# Substitutions in a minibinder against the small subunit of 3-isopropylmalate dehydratase

The target is the small subunit of a bacterial 3-isopropylmalate dehydratase, an enzyme of leucine biosynthesis. The site is a largely helical surface with a hydrophobic center and charged margins, which an 87-residue minibinder meets with two helices and adjoining loops.

Target sequence: MTKVKGRVRKFGDNIDTDVIAPGPFLQLPIEEMKKYTFSPIQPDFYKTVQEGDIIVAGNNFGCGSSREQATYVVKALGIRFIVSESIARIFFRNCIGLGIYPIISKGVSKIFEEGDEIEIDFTTGEIKNLKTGKKTSFEPLTGTPLEILESGGILSILKKKIEKEE

Starting binder: MKEALKYILKYIYYKMKEGEEAMEQAYDFLEEVLDLLFFDPDDPDDRKIKNEVIELVRKEIKKAKKNKGSYEDIEELAEELLKIINR

In silico complex, binder last:
């Protein structure tokens, strides 16, 4: 993966796991639960989200509880990349485990608005707003986290390792 | 995360059959995954729990080796590990 583009879905600071995967719906199967993703702040998110949309957010994205369902619903909606000023540690690692690429980029929330087109260059670490030409940067992941992400998640990489043994 | 634990255990089980060096590399991978996906490596309490998990896995794999790879309890072991991790 060298470059990706996508439509920006913009959020602010402190988007917690109760906003991402609201508590009343945690007993539902993921395919039903995903219909309520972000519903406390964007009730229509499920109706407007498209495969390949990229989240851009402020500080502390994914804060709150260690709710795994938050990453499951985001992936189920076709989101593969989350770009934020900062990402809560547990959410960050849950993203990697599920094959969602978490990107931390200082200043990114200031250069994107809802519906802008974002380009991410994993070779250079450049992030560009294709509407305005504004740029910022990030540190691309390397090593085992990257291997997990490129495989599509921890289950995908482990299934590949096991298949080679049979 | 239960499913991930099951696949990691299965991977270690296969590497056990390849020999000591392959098995130790599989344990290094387990520890790396635990630090990456399950524990905070800077939290002393998490480090203690992680070590408990690794010791339990080593113990159960050693039993499986003696029983010609009888690993029929993989579901049960993964559930036990998850309970330890979530304490």

Binder helix 1 runs along target L155, L158 and I162 toward E165 and E166. Helix 2 faces target I96, P145 and I154, and the following loop lies near target R89 and R93.

All structures and binding effects are model predictions, and experiments might show otherwise. Each mutant is made from the best design so far and compared with it, and substitutions always refer to the binder.

## The hydrophobic center and its neighbors

Y7L/D42W is predicted to improve binding. In helix 1, L7 touches the same target residues as the tyrosine: L155, L158, K159 and I162. Leucine may fit this largely aliphatic surface better, although a contribution from loop position 42, which makes no steady contact before or after, cannot be excluded. Both substitutions are carried forward.

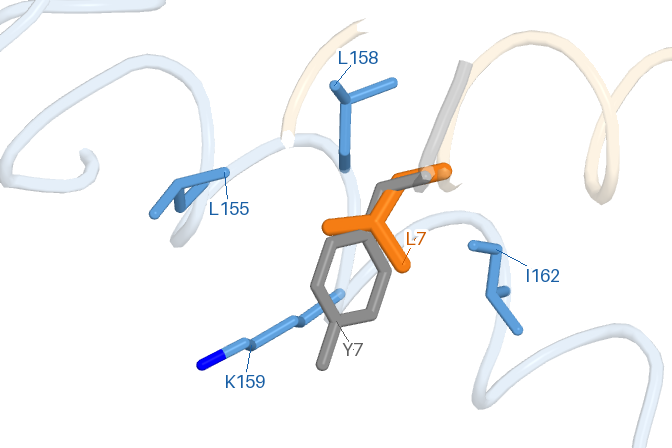
Y7L beside target L155, L158, K159 and I162, with the old side chain gray, the new one orange and target residues blue. The close-ups each come from a single predicted structure, whose polar contacts are dashed; the text counts only contacts that most of the models share.

With L37Q/D40K, predicted affinity is about the same. In helix 2, Q37 retains target I154 but loses G97 and a backbone hydrogen bond to R93. In the loop, K40 leaves target R89 and only grazes I90 and R93. Binder D35 gains a backbone hydrogen bond to R93 and L36 shifts its packing, which may compensate. The pair is not kept.

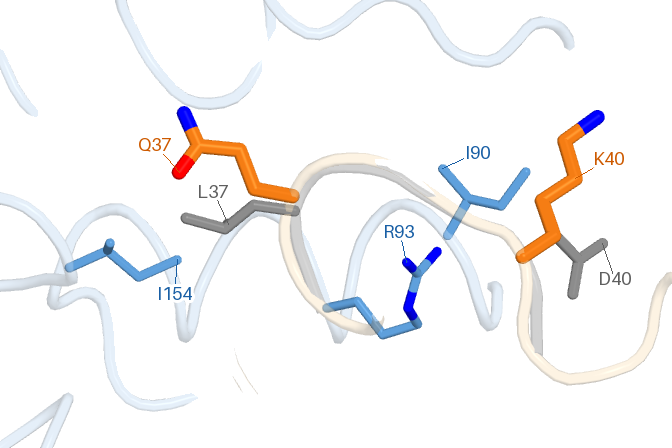
L37Q/D40K with target I90, R93 and I154, the old binder overlaid on the new pose.

E3R/L36I is predicted to impair binding and is discarded. R3 in helix 1 still rests on target L155, while I36 in helix 2 keeps target I96 and P145 and adds T144. The contacts do not explain the decline.

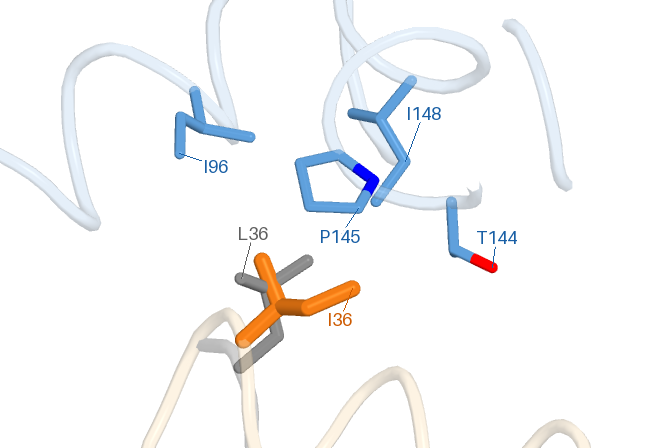
L36I beside target I96, T144, P145 and I148.

## The charged margins

Predicted affinity falls sharply for M1K/K15D, which cannot be placed reliably on the target and is rejected. The terminal M1 only brushes target E68 and N94, whereas K15 in helix 1 forms a salt bridge with target E165. Aspartate would turn that attraction into repulsion, a plausible cause, though the substitutions are not separated.

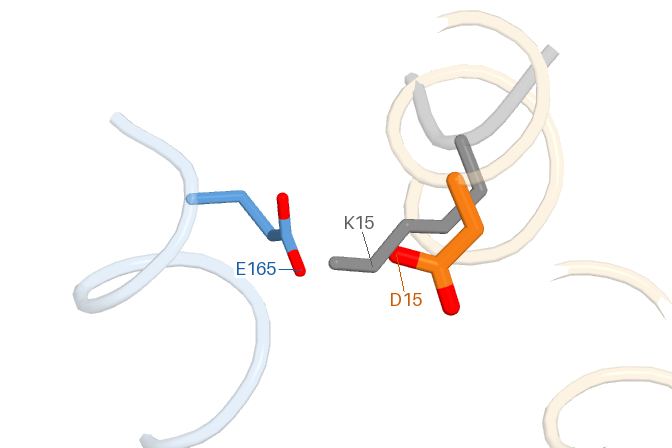
K15D and target E165.

Y14Q/F38Y is predicted to diminish binding. Y14 in helix 1 lies against target I162, E165 and E166 and hydrogen-bonds to E166, but glutamine scarcely reaches I162 and E165. At the end of helix 2, Y38 lacks the backbone hydrogen bond that F38 makes to target R93. Either loss could matter, and neither substitution is retained.

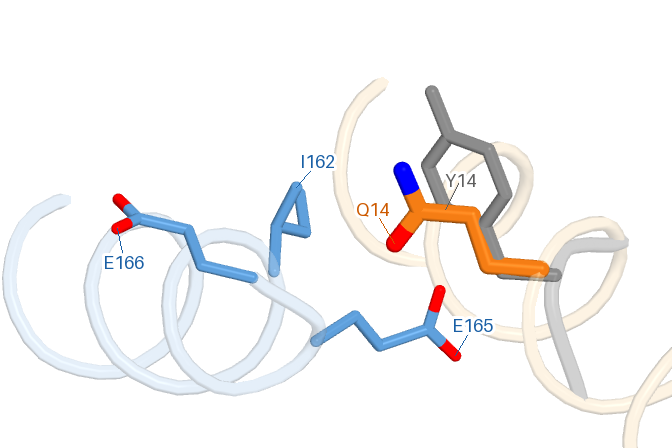
Y14Q beside target I162, E165 and E166.

K10A/D40P also lowers predicted affinity and is dropped. Alanine in helix 1 gives up the lysine's packing on target I162 and its salt bridge with E166. Proline trades contact with target R89 for a slight touch on F92. The binder shifts and Y14 loses its hydrogen bond to target E166, suggesting that one or both original residues help position it.

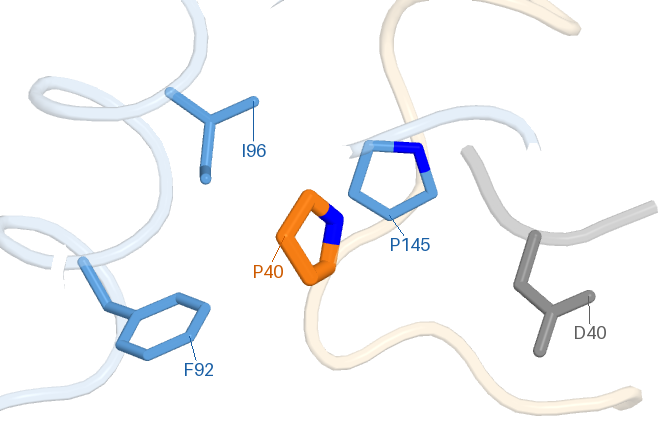
D40P with target F92, I96 and P145, the old binder overlaid on the new pose.

## Helix 2 and the ends of helix 1

L36T/F39L is predicted to boost binding, and both substitutions enter the best design so far. T36 keeps target P145 but releases I96, while loop position 39 remains only loosely in touch with target R93. Binder L37 now reaches target I148, so a smaller neighbor may let it settle further into the hydrophobic surface.

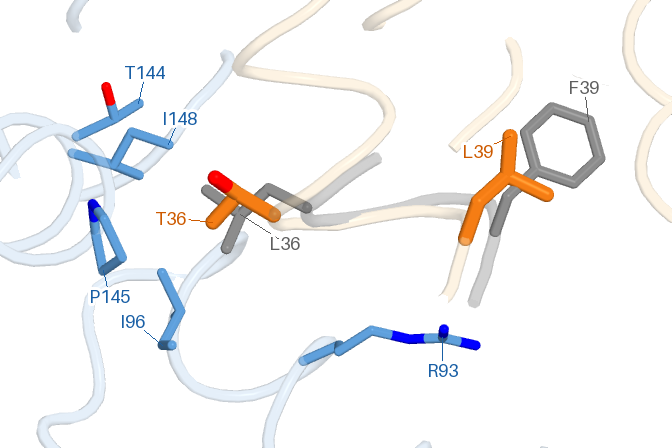
L36T/F39L with target R93, I96, T144, P145 and I148.

K15H/L39E is predicted to impair binding severely, leaving no dependable model of the complex, and is not kept. Histidine is shorter than lysine and mostly neutral, so it is unlikely to sustain the salt bridge with target E165. The glutamate replaces a leucine that only skims target R93. As with K15D, the lost lysine is a likely but unproven cause.

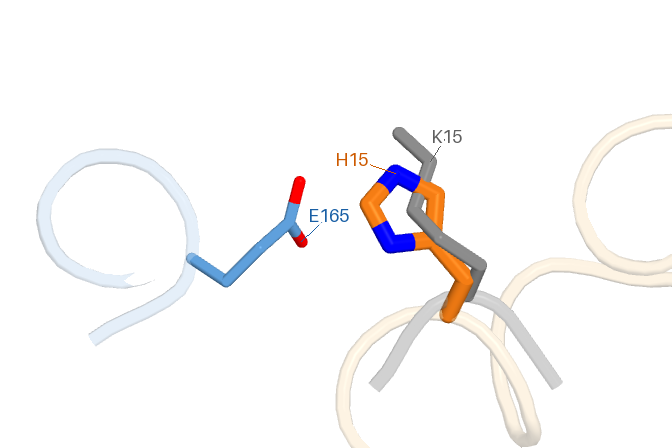
K15H and target E165, the mutant overlaid on the earlier design's pose.

For E3I/F29L, predicted affinity falls steeply, and the pair is set aside. I3 stays on target L155. In helix 2, the ring of F29 spans target I157, L158 and K161, but leucine misses I157. Binder A4, T36 and L37 also lose contact with target I154, P145 and I96, respectively, which suggests that the ring supports packing across the site.

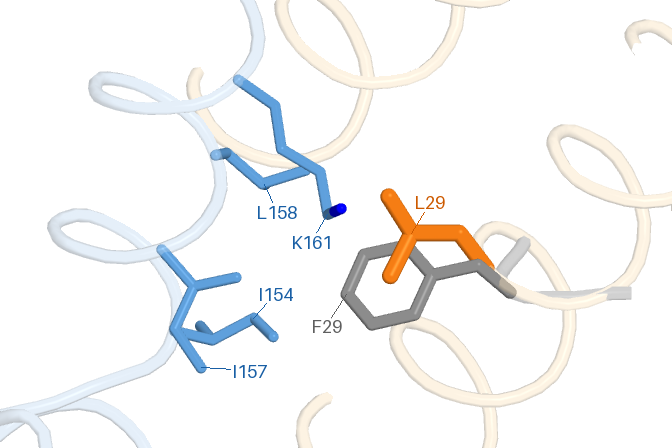
F29L beside target I154, I157, L158 and K161.

M1E/K10A is predicted to diminish binding greatly and is rejected. In the best design so far, M1 packs against target E68 and makes a backbone hydrogen bond to it, whereas glutamate brings a like charge close. A10 again forfeits the salt bridge with target E166 and hardly meets I162. Both changes plausibly worsen the match to the target's acidic residues.

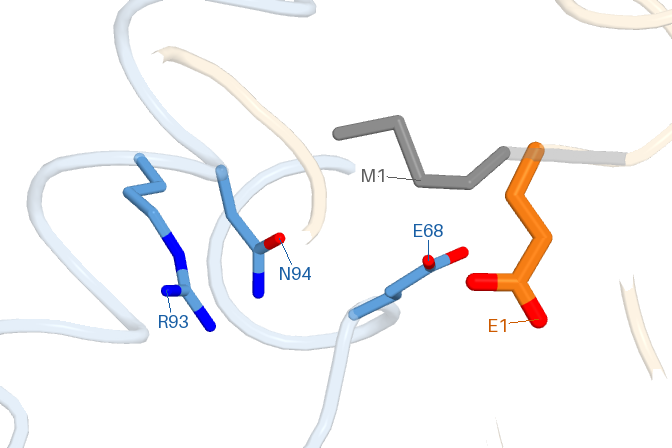
M1E with target E68, R93 and N94.

A large fall in predicted affinity follows L7Y/L37M, so both leucines stay. The restored tyrosine contacts the same target residues as L7, although binder E3 loses target L155. M37 keeps target G97, I148 and I154 but not I96. Since Q37 is tolerated in an earlier mutant, the result may chiefly reflect a preference for leucine at position 7, but neither substitution is tested alone.

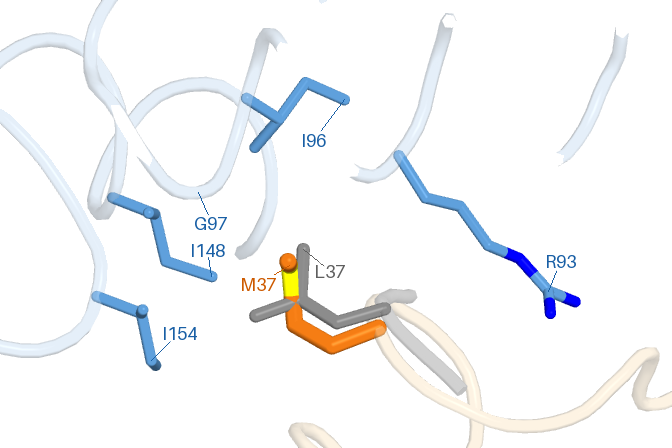
L37M among target R93, I96, G97, I148 and I154.

## The polar rim

Predicted affinity rises with Y14I/E18K, and both are carried forward. In helix 1, E18 places a like charge near target E165, whereas K18 packs against that residue, forms a salt bridge and hydrogen-bonds to its backbone. This probably contributes to the gain. I14 loses the hydrogen bond to target E166 but, unlike Q14, preserves the packing, and binder Y11 gains target I162.

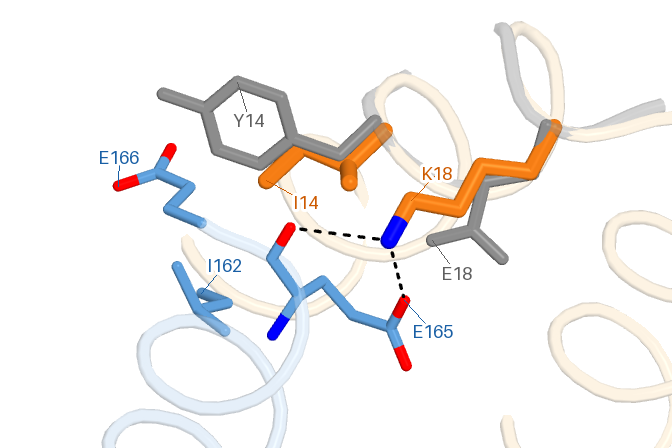
Y14I/E18K beside target I162, E165 and E166.

F38Y/D40I is predicted to impair binding heavily, yields no trustworthy placement and is discarded. F38 has only slight contact with target R93, while D40 forms a salt bridge with target R89 that isoleucine cannot make. That loss may contribute, but the earlier tolerance of D40K argues against a strict need for an acid. F38Y, which is in both this mutant and the unfavorable Y14Q/F38Y, may share responsibility.

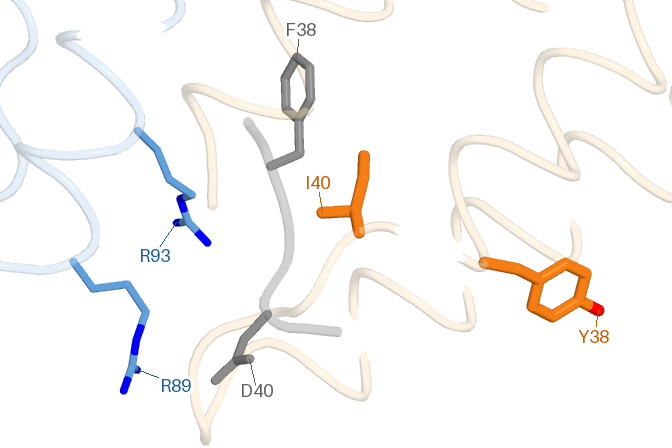
F38Y/D40I with target R89 and R93, the mutant overlaid on the earlier design's pose.

I8M/E32D is predicted to improve binding and becomes the best design so far. M8 in helix 1 packs on target L158, as the isoleucine does. The shorter D32 in helix 2 preserves both packing and a hydrogen bond with target T144. These unchanged contacts leave the gain unexplained.

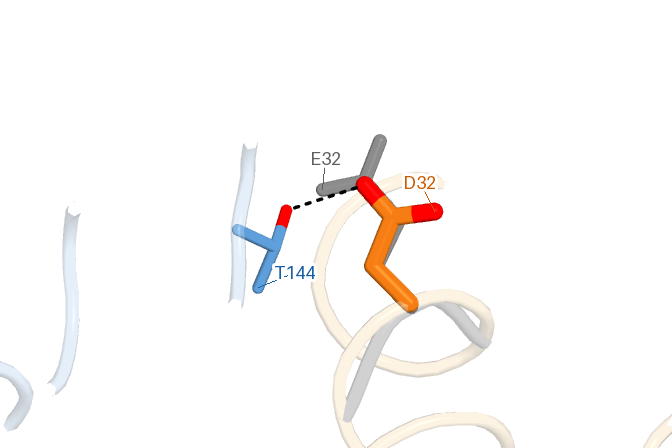
E32D beside target T144.

K10P/K15E is predicted to diminish binding and is not adopted. P10 largely withdraws from target I162 and may distort helix 1, while E15 replaces the salt bridge to target E165 with a like charge. Binder K18 also loses its hydrogen bond to the E165 backbone, and F29 leaves target L158 and gains T144. Both substitutions plausibly loosen this end of the interface.

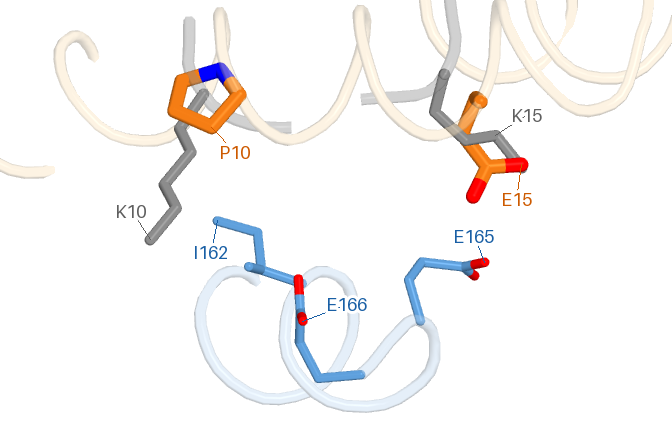
K10P/K15E beside target I162, E165 and E166.

## The interface as a whole

The best design overall carries Y7L/I8M/Y14I/E18K/E32D/L36T/F39L/D42W. Its interface is modelled with confidence, and its predicted affinity is far above that of the starting binder.

Final binder: MKEALKLMLKYIYIKMKKGEEAMEQAYDFLEDVLDTLFLDPWDPDDRKIKNEVIELVRKEIKKAKKNKGSYEDIEELAEELLKIINR

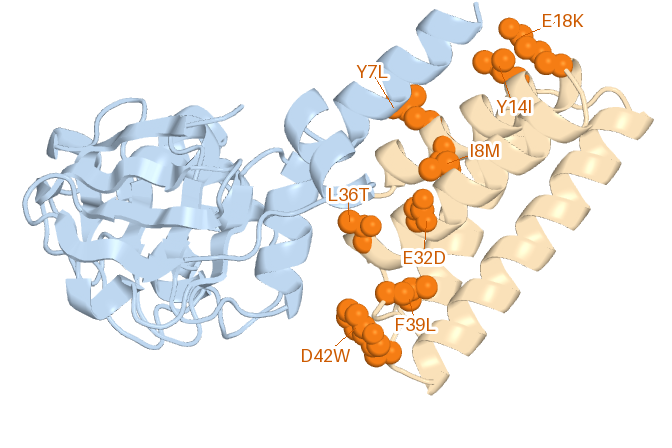
The final complex, with the target pale blue, the binder pale orange and side chains that differ from the start as orange spheres.

Because every mutant pairs two substitutions, preferences at single positions are inferences. The predictions favor a nonpolar center, with binder L7 and M8 on target L158, the ring of F29 across target I157, L158 and K161, and A4, V33 and L37 around target I154. Beside it, they favor a small residue at binder position 36 and a short hydrogen-bonding partner for target T144 at position 32.

At the target's acidic end, the predictions favor lysines at binder positions 15 and 18 facing E165, with K10 and Y11 on target I162 and a residue that packs well, such as isoleucine, at position 14. At the basic end, binder D40 pairs with target R89, though that bridge appears dispensable in some settings. The changes to avoid are acids near target E165 or E68, loss of K10 or K15, a smaller side chain at position 29, and probably tyrosine at position 7 or 38.